Student: Our target is the Activator of Hsp90 ATPase homologue 1/2-like C-terminal domain-containing protein from the Terrabacteria group.

Its sequence: MNNQMKITDKKIIITKEVNLPIQRAYELWSTTKGTSELFQTETDIELTPFGKYEIYFILDGNEGERGSETSKVLSFVPNEMISFTWNAPPSYPYVRNHSYQTHVIIRFYKLNDSKTKVELIHHAWPEGDAWDQVFDYFTKAWEFVMTNMTKIKE

The starting minibinder, 83 residues long: MSTKEEIKEEKKKFLKKPTPIIKMVKKIMKKKKMSPKERKKILDKLLKRFVMPLVMMLPFDDEEIAEAVSKLKKVAKKEDDEE

Structure prediction before any mutation:
């Protein structure tokens, strides 16, 4: 019998429409400039497999404790999707310091030349109370981010 | 930091210290030549920047966020009244 951490099928799924062309919506999630606009803070996005996907929510925090440090780009298809790993705030140290990271997928669907449907999927959650607490936390946190995204204009 | 008491203390620390956001709100309120529409646009962006770490790094709930936002708006009102 394998003694492995079991990954569940739990998902946070949030879908919003944005009044942006699909390339612009994709760039909000895939570039330093775009993510800086989306998250209203400094970011460092290296769009390559295993490149940095770092959002610095606390600018004057200690290095490694500012935001999404250690998150990495996984895969991307321009104007269709980007995926990256995600961890947790330092206040959830078991998850934040774990070698395993959950996955976020952002999908983009063209509705017309000026509107895009954006779907966020945060998945690959292990079993366990510590993971469930972080799951519940990000359900609310991603809703805030996704709502902010809808207010961005061309 | 995993305990509820440690999280609560960190939330208090964050709210009590002047932040770069509070300093920027004060600066925007002092600009006399800025139109009301332009000022509102900039203040809306600063508000989102203020709330983002409360949501993504310091798990504030909706009531805590509303209270923190109210305090920031009072800072902007006090600066306007002082002018």
């Amino acid at each position: 019998m394998n003694n492995q951490m079991k990954i569940t099928d739990k998902k946070i799924i949030i879908t919003k429409e944005v009044n942006l062309p699909i390339q612009r919506a994709y760039e909000l999630w895939s570039t330093t400039k775009g993510t800086s606009e989306l998250f209203q803070t400094e970011t460092d996005i290296e769009l390559t497999p295993f490149g940095k996907y770092e959002i610095y929510f606390i600018l004057d925090g200690n290095e490694g404790e500012r935001g999404s440090e250690t998150s990495k780009v996984l895969s991307f298809v321009p104007n269709e999707m980007i995926s990256f790993t995600w961890n947790a705030p330092p206040s959830y140290p078991y998850v934040r310091n774990h070698s395993y990271q959950t996955h976020v997928i952002i999908r983009f669907y063209k509705l017309n030349d000026s509107k895009t449907k954006v779907e966020l999927i945060h998945h690959a959650w292990p079993e366990g109370d510590a993971w469930d607490q972080v799951f519940d936390y990000f359900t609310k946190a991603w809703e805030f981010v996704m709502t902010n995204m809808t207010k961005i204009k061309e | 930091m995993s305990t509820k008491e440690e999280i609560k203390e960190e939330k208090k620390k964050f709210l009590k210290k002047p932040t770069p956001i509070i300093k920027m709100v004060k600066k925007i309120m002092k600009k006399k030549k800025m139109s009301p529409k332009e000022r509102k646009k900039i203040l809306d962006k600063l508000l989102k920047r203020f709330v983002m770490p409360l949501v993504m790094m310091l798990p504030f709930d909706d009531e805590e966020i509303a209270e923190a936002v109210s305090k920031l708006k009072k800072v902007a009102k006090k600066e306007d009244d002082e002018e």

How does the binder sit?

Tutor: Every structure and binding effect here is a computed estimate, presumably reasonable but not measured. The binder leans mainly on its second helix. Its Val51, Met52, Val55 and Met56 cover a hydrophobic target patch that includes Phe39, Phe57, Ala141, Trp142, Phe144 and Val145. Binder Arg49 hydrogen-bonds to target Thr41 and the backbone of Gln40 and Phe57, while the backbone of binder residues 55 to 57 hydrogen-bonds to target Tyr137.

Student: With that as the working design, what do p.Met52Glu, p.Leu58Lys and p.Pro59Arg do?

Tutor: Predicted affinity decreases sharply, and the mutant cannot be placed reliably. Binder Met52 lay against target Phe39, Phe57, Phe144 and Val145. In the following loop, Leu58 grazed target Tyr137 and Pro59 met target Tyr92 and Tyr137. Charges probably suit these aromatic surroundings badly, though no single replacement can be blamed.

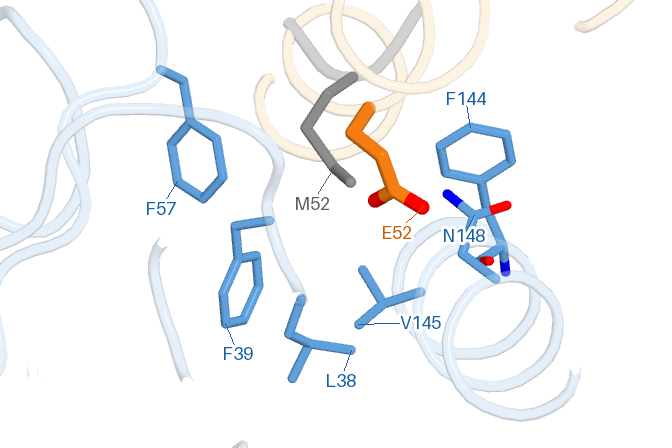
The p.Met52Glu replacement, overlaid on the earlier pose, with the old side chain gray, the new orange, and target residues including Phe39, Phe57 and Phe144 blue. Throughout, dashed lines are the polar contacts of just the one model drawn; only those that persist from model to model count as bonds in the text.

Student: What about p.Met1Phe, p.Val51Thr and p.Pro59Ile?

Tutor: This mutant is a much poorer predicted binder, with no dependable pose. Binder Met1 had no steady partner, but Val51 rested on target Phe144. A polar threonine there, or losing the loop's rigid proline beside target Tyr92, could be responsible.

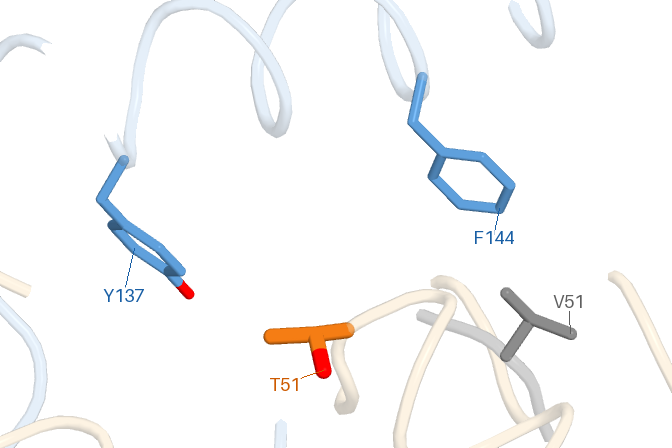
The p.Val51Thr replacement, overlaid on the earlier pose near target Tyr137 and Phe144.

Student: And p.Arg49Leu, p.Met52Asn and p.Val55Lys?

Tutor: Computed binding goes down steeply, leaving the placement uncertain. Leucine cannot make arginine's side-chain hydrogen bonds, asparagine brings polarity to the hydrophobic patch, and lysine puts charge where binder Val55 met target Ala141 and Phe144. Any of these might hurt.

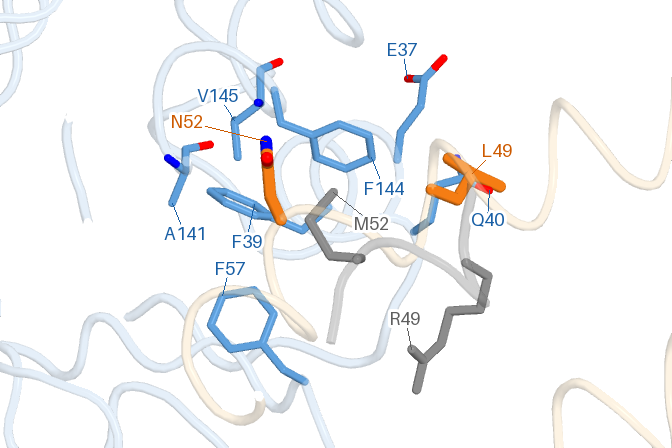
The p.Met52Asn and p.Arg49Leu replacements, overlaid on the earlier pose near target Phe39, Gln40 and Phe57.

Student: What does p.Val51Lys do alone?

Tutor: It comes out behind in the prediction. Lysine still lies against target Phe144, but neighbouring binder Met52 loses target Val145. A compact nonpolar side chain seems to suit that ring better than a long charged one.

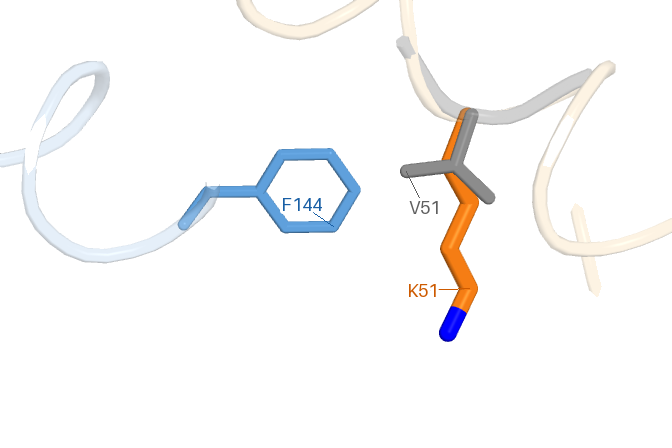
The p.Val51Lys replacement beside target Phe144.

Student: How about p.Met52Ile, p.Val55Leu and p.Met56Glu?

Tutor: Predicted affinity decreases greatly, and no trustworthy pose emerges. Binder Met56 nestled among target Phe57, Phe138, Ala141, Trp142 and Val145. Burying glutamate there is probably costly, although the two reshaped hydrophobic side chains may also fit poorly.

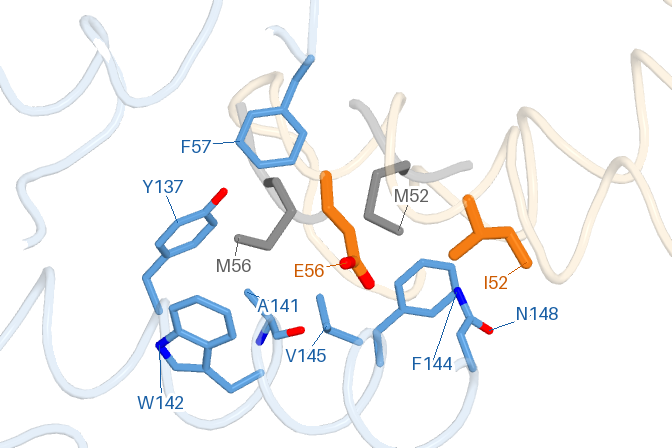
The p.Met56Glu and p.Met52Ile replacements, overlaid on the earlier pose near target Phe57, Trp142 and Val145.

Student: What happens with p.Met1Trp?

Tutor: Computed binding is essentially unchanged. Where methionine had no steady contact, tryptophan brushes target Pro93. Elsewhere, binder Lys48 gains target Gln40, while losses include binder Ile7's contact with target Ser91. The replacement is not kept.

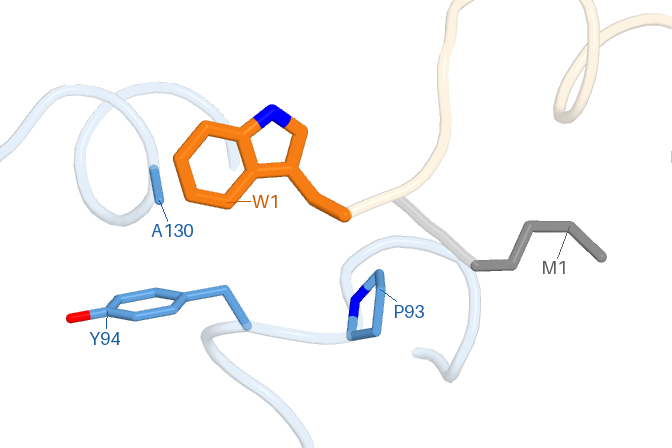
The p.Met1Trp replacement near target Pro93, Tyr94 and Ala130, with the old binder overlaid on the new pose.

Student: And p.Lys45Asn, in the second helix?

Tutor: It comes out level in the prediction, so the working design stays. Either side chain only skims target Gln40, which suggests a peripheral position, though binder Lys48 again picks up that glutamine.

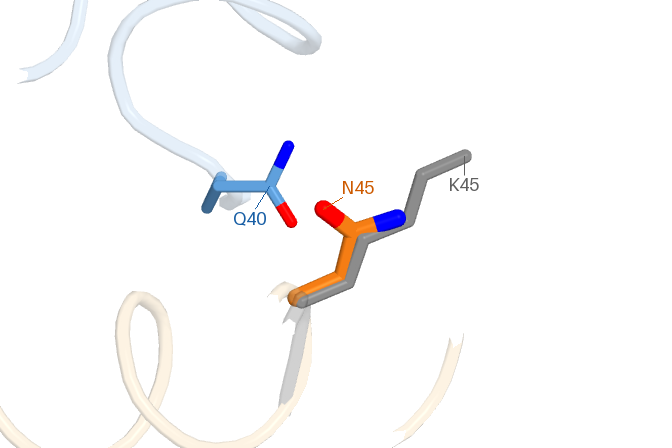
The p.Lys45Asn replacement beside target Gln40.

Student: What of p.Val51Ile, p.Val55Ala and p.Leu58Trp?

Tutor: The mutant falls far behind in the prediction and has no reliable placement. Alanine at binder position 55 would cover less of target Ala141 and Phe144, and tryptophan might crowd the loop near target Tyr137. Their effects cannot be separated here from isoleucine's.

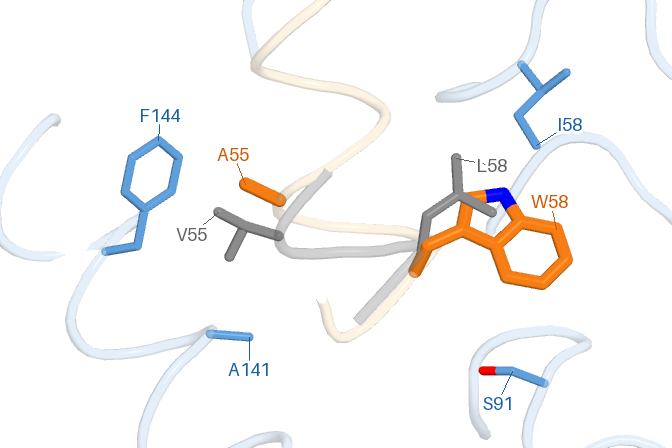
The p.Val55Ala and p.Leu58Trp replacements with target Ile58, Ser91, Ala141 and Phe144.

Student: What about p.Arg49His, p.Pro53Ala and p.Leu58Phe?

Tutor: Predicted affinity increases, and this becomes the working design. Binder His49 keeps the hydrogen bonds to target Thr41 and the Gln40 backbone, loses the one to Phe57, and meets target Leu59. Binder Ala53 rests on target Phe57 as proline did, and Phe58 only grazes target Ile58 and Tyr137. Binder Pro20 and Lys48 gain target Asp60 and Gln40 respectively. Removing proline may relax the helix, or histidine may fit this edge more neatly, but the credit belongs to the set.

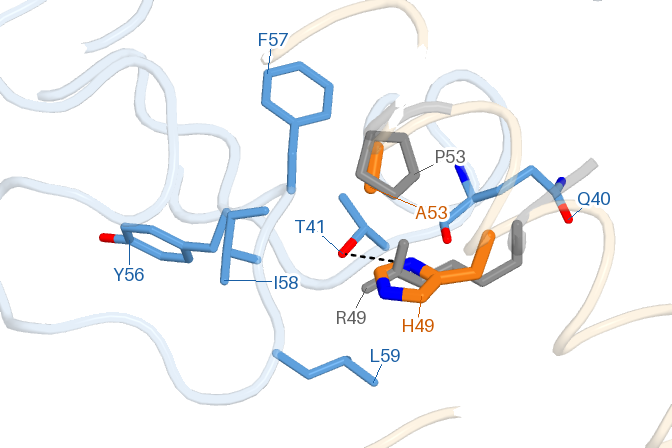
The p.Arg49His and p.Pro53Ala replacements with target Gln40, Thr41, Phe57 and Leu59.

Student: On that background, what does p.Lys48Asp do?

Tutor: Computed binding holds steady, and lysine stays. Both side chains lie against target Gln40, which is uncharged and apparently tolerates either charge.

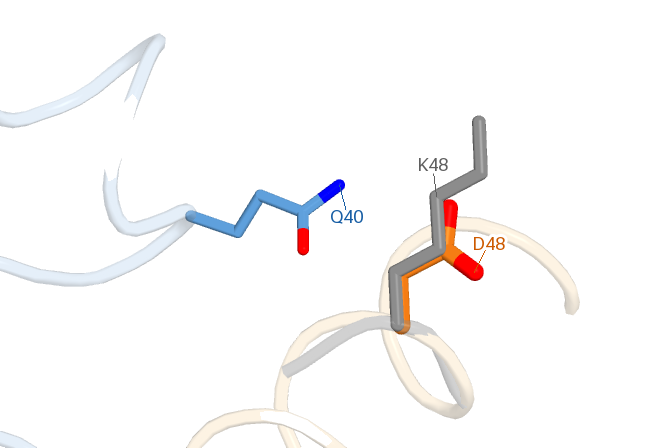
The p.Lys48Asp replacement beside target Gln40.

Student: And p.Val51Ile by itself?

Tutor: It is about as good a predicted binder, and is not adopted. Isoleucine meets target Phe144 as valine does, consistent with a preference for nonpolar side chains. That shifts suspicion toward its earlier companions, p.Val55Ala and p.Leu58Trp, though the background differs.

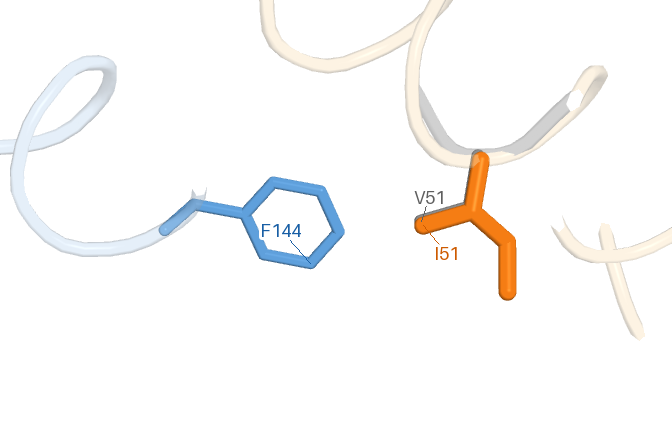
The p.Val51Ile replacement beside target Phe144.

Student: How does p.Thr3Tyr fare?

Tutor: Predicted affinity hardly moves, so threonine remains. In the binder's opening loop, either residue touches target Gln133, and the ring finds no additional partner.

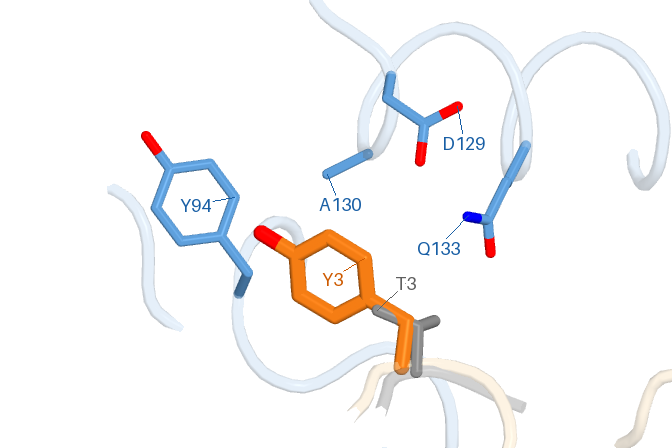
The p.Thr3Tyr replacement with target Tyr94, Asp129, Ala130 and Gln133.

Student: What about p.Thr3Glu, p.Val55Gly and p.Met56Tyr?

Tutor: Computed binding goes down a long way, with no credible pose. Glycine removes the side chain covering target Ala141 and Phe144 and tends to loosen helices. Tyrosine may be too rigid for methionine's niche by target Trp142. Glutamate's effect near target Gln133 cannot be separated out.

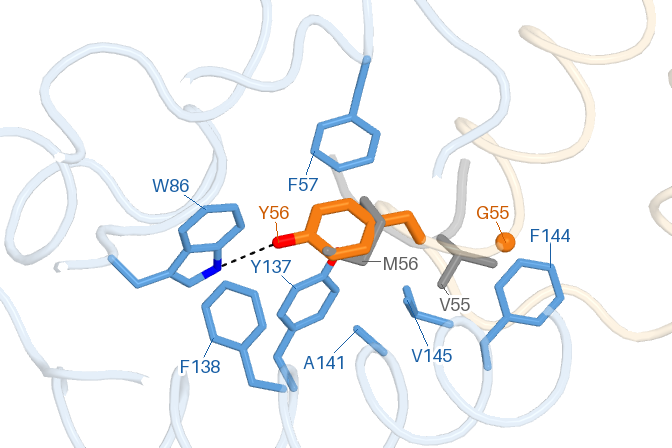
The p.Met56Tyr and p.Val55Gly replacements with target Phe57, Tyr137, Ala141 and Phe144.

Student: And p.Lys48Asp, p.Met57Glu and p.Phe58Gly?

Tutor: That is a far poorer predicted binder. Binder Met57 spanned target Phe57, Ile58, Arg66, Gly67 and Pro90; glutamate keeps only Ile58. Its backbone hydrogen bond moves from target Tyr137 to Ser91, which binder Gly58 also bonds to, and binder His49 loses its bond to target Thr41. Since p.Lys48Asp alone was neutral, the other two replacements are the likelier causes.

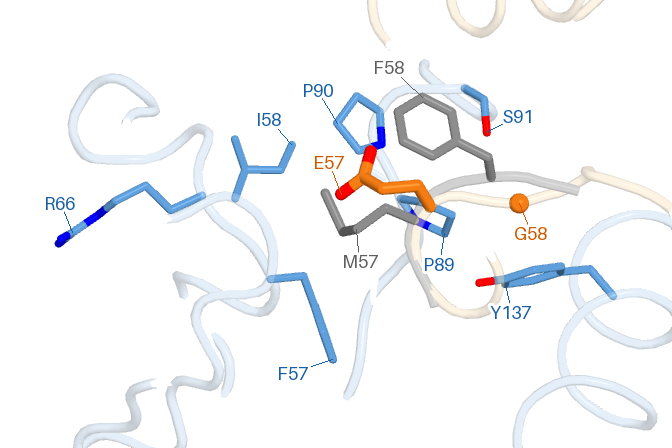
The p.Met57Glu and p.Phe58Gly replacements with target Ile58, Pro90, Ser91 and Tyr137.

Student: What does p.Ser2Pro do?

Tutor: It comes out far ahead in the prediction and joins the working design. Serine had no steady contact, whereas proline settles against target Pro93, as does binder Met1. Binder Ile7 shifts from target Tyr92 to Ser91, and binder Lys17 forms a salt bridge with target Asp60, although binder Pro20 loses Asp60 and Pro59 loses target Tyr137. Proline plausibly stiffens the opening loop while offering a nonpolar ring for contact.

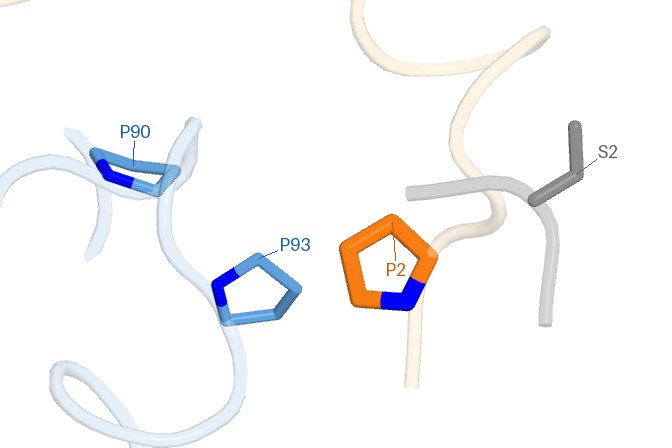
The p.Ser2Pro replacement near target Pro90 and Pro93, with the old binder overlaid on the new pose.

Student: How about p.Lys17Arg, p.Ile22Ala and p.Lys48Asp?

Tutor: Predicted affinity decreases sharply, so none is kept. Binder Arg17 retains the salt bridge to target Asp60, Asp48 still meets target Gln40, and position 22 has no steady target contact either way, so these contacts do not explain the drop. Elsewhere, binder Met1 moves from target Pro93 to Ala130, and binder Ile7 and Met57 lose target Ser91. Perhaps alanine weakens the first helix's packing within the binder, but no mutant isolates it.

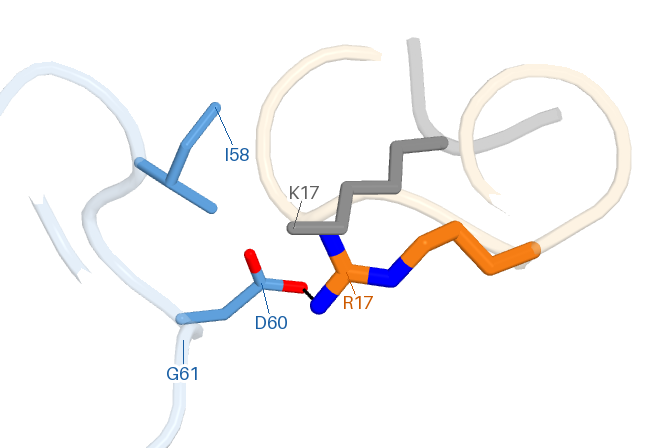
The p.Lys17Arg replacement near target Ile58, Asp60 and Gly61, with the old binder overlaid on the new pose.

Student: Which design is best overall?

Tutor: The one carrying p.Ser2Pro, p.Arg49His, p.Pro53Ala and p.Leu58Phe. It is a far better predicted binder than the start, with a confidently modelled interface.

Its sequence: MPTKEEIKEEKKKFLKKPTPIIKMVKKIMKKKKMSPKERKKILDKLLKHFVMALVMMFPFDDEEIAEAVSKLKKVAKKEDDEE

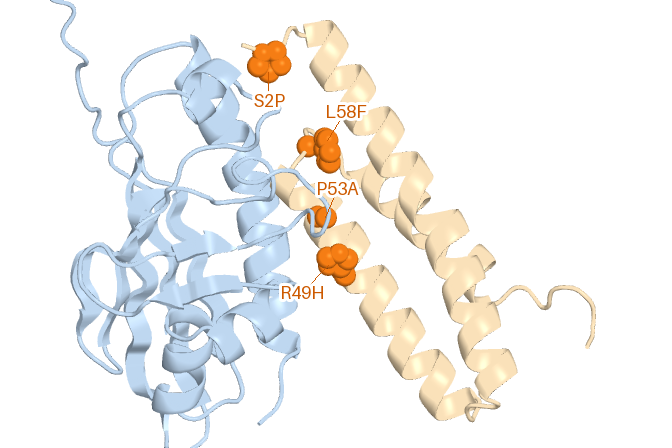
The whole final complex, with the target pale blue, the binder pale orange, and side chains that differ from the start as orange spheres.

Student: So what does this target want from a binder?

Tutor: The predictions favor a nonpolar helical face against target Phe57, Phe144 and their neighbours: valine or isoleucine at binder position 51, valine at 55, and flexible methionines at 52, 56 and 57, with backbone hydrogen bonds to target Tyr137. Around that core, they favor binder His49 bonding to the target's Gln40 backbone, in combination with binder Ala53 and Phe58, and binder Pro2 against target Pro93. Binder positions 1, 3, 45 and 48 tolerate the single replacements tried. The predictions argue against putting charge on the hydrophobic face, and probably against shrinking Val55 or making Met56 aromatic, although most of that evidence comes from combined replacements.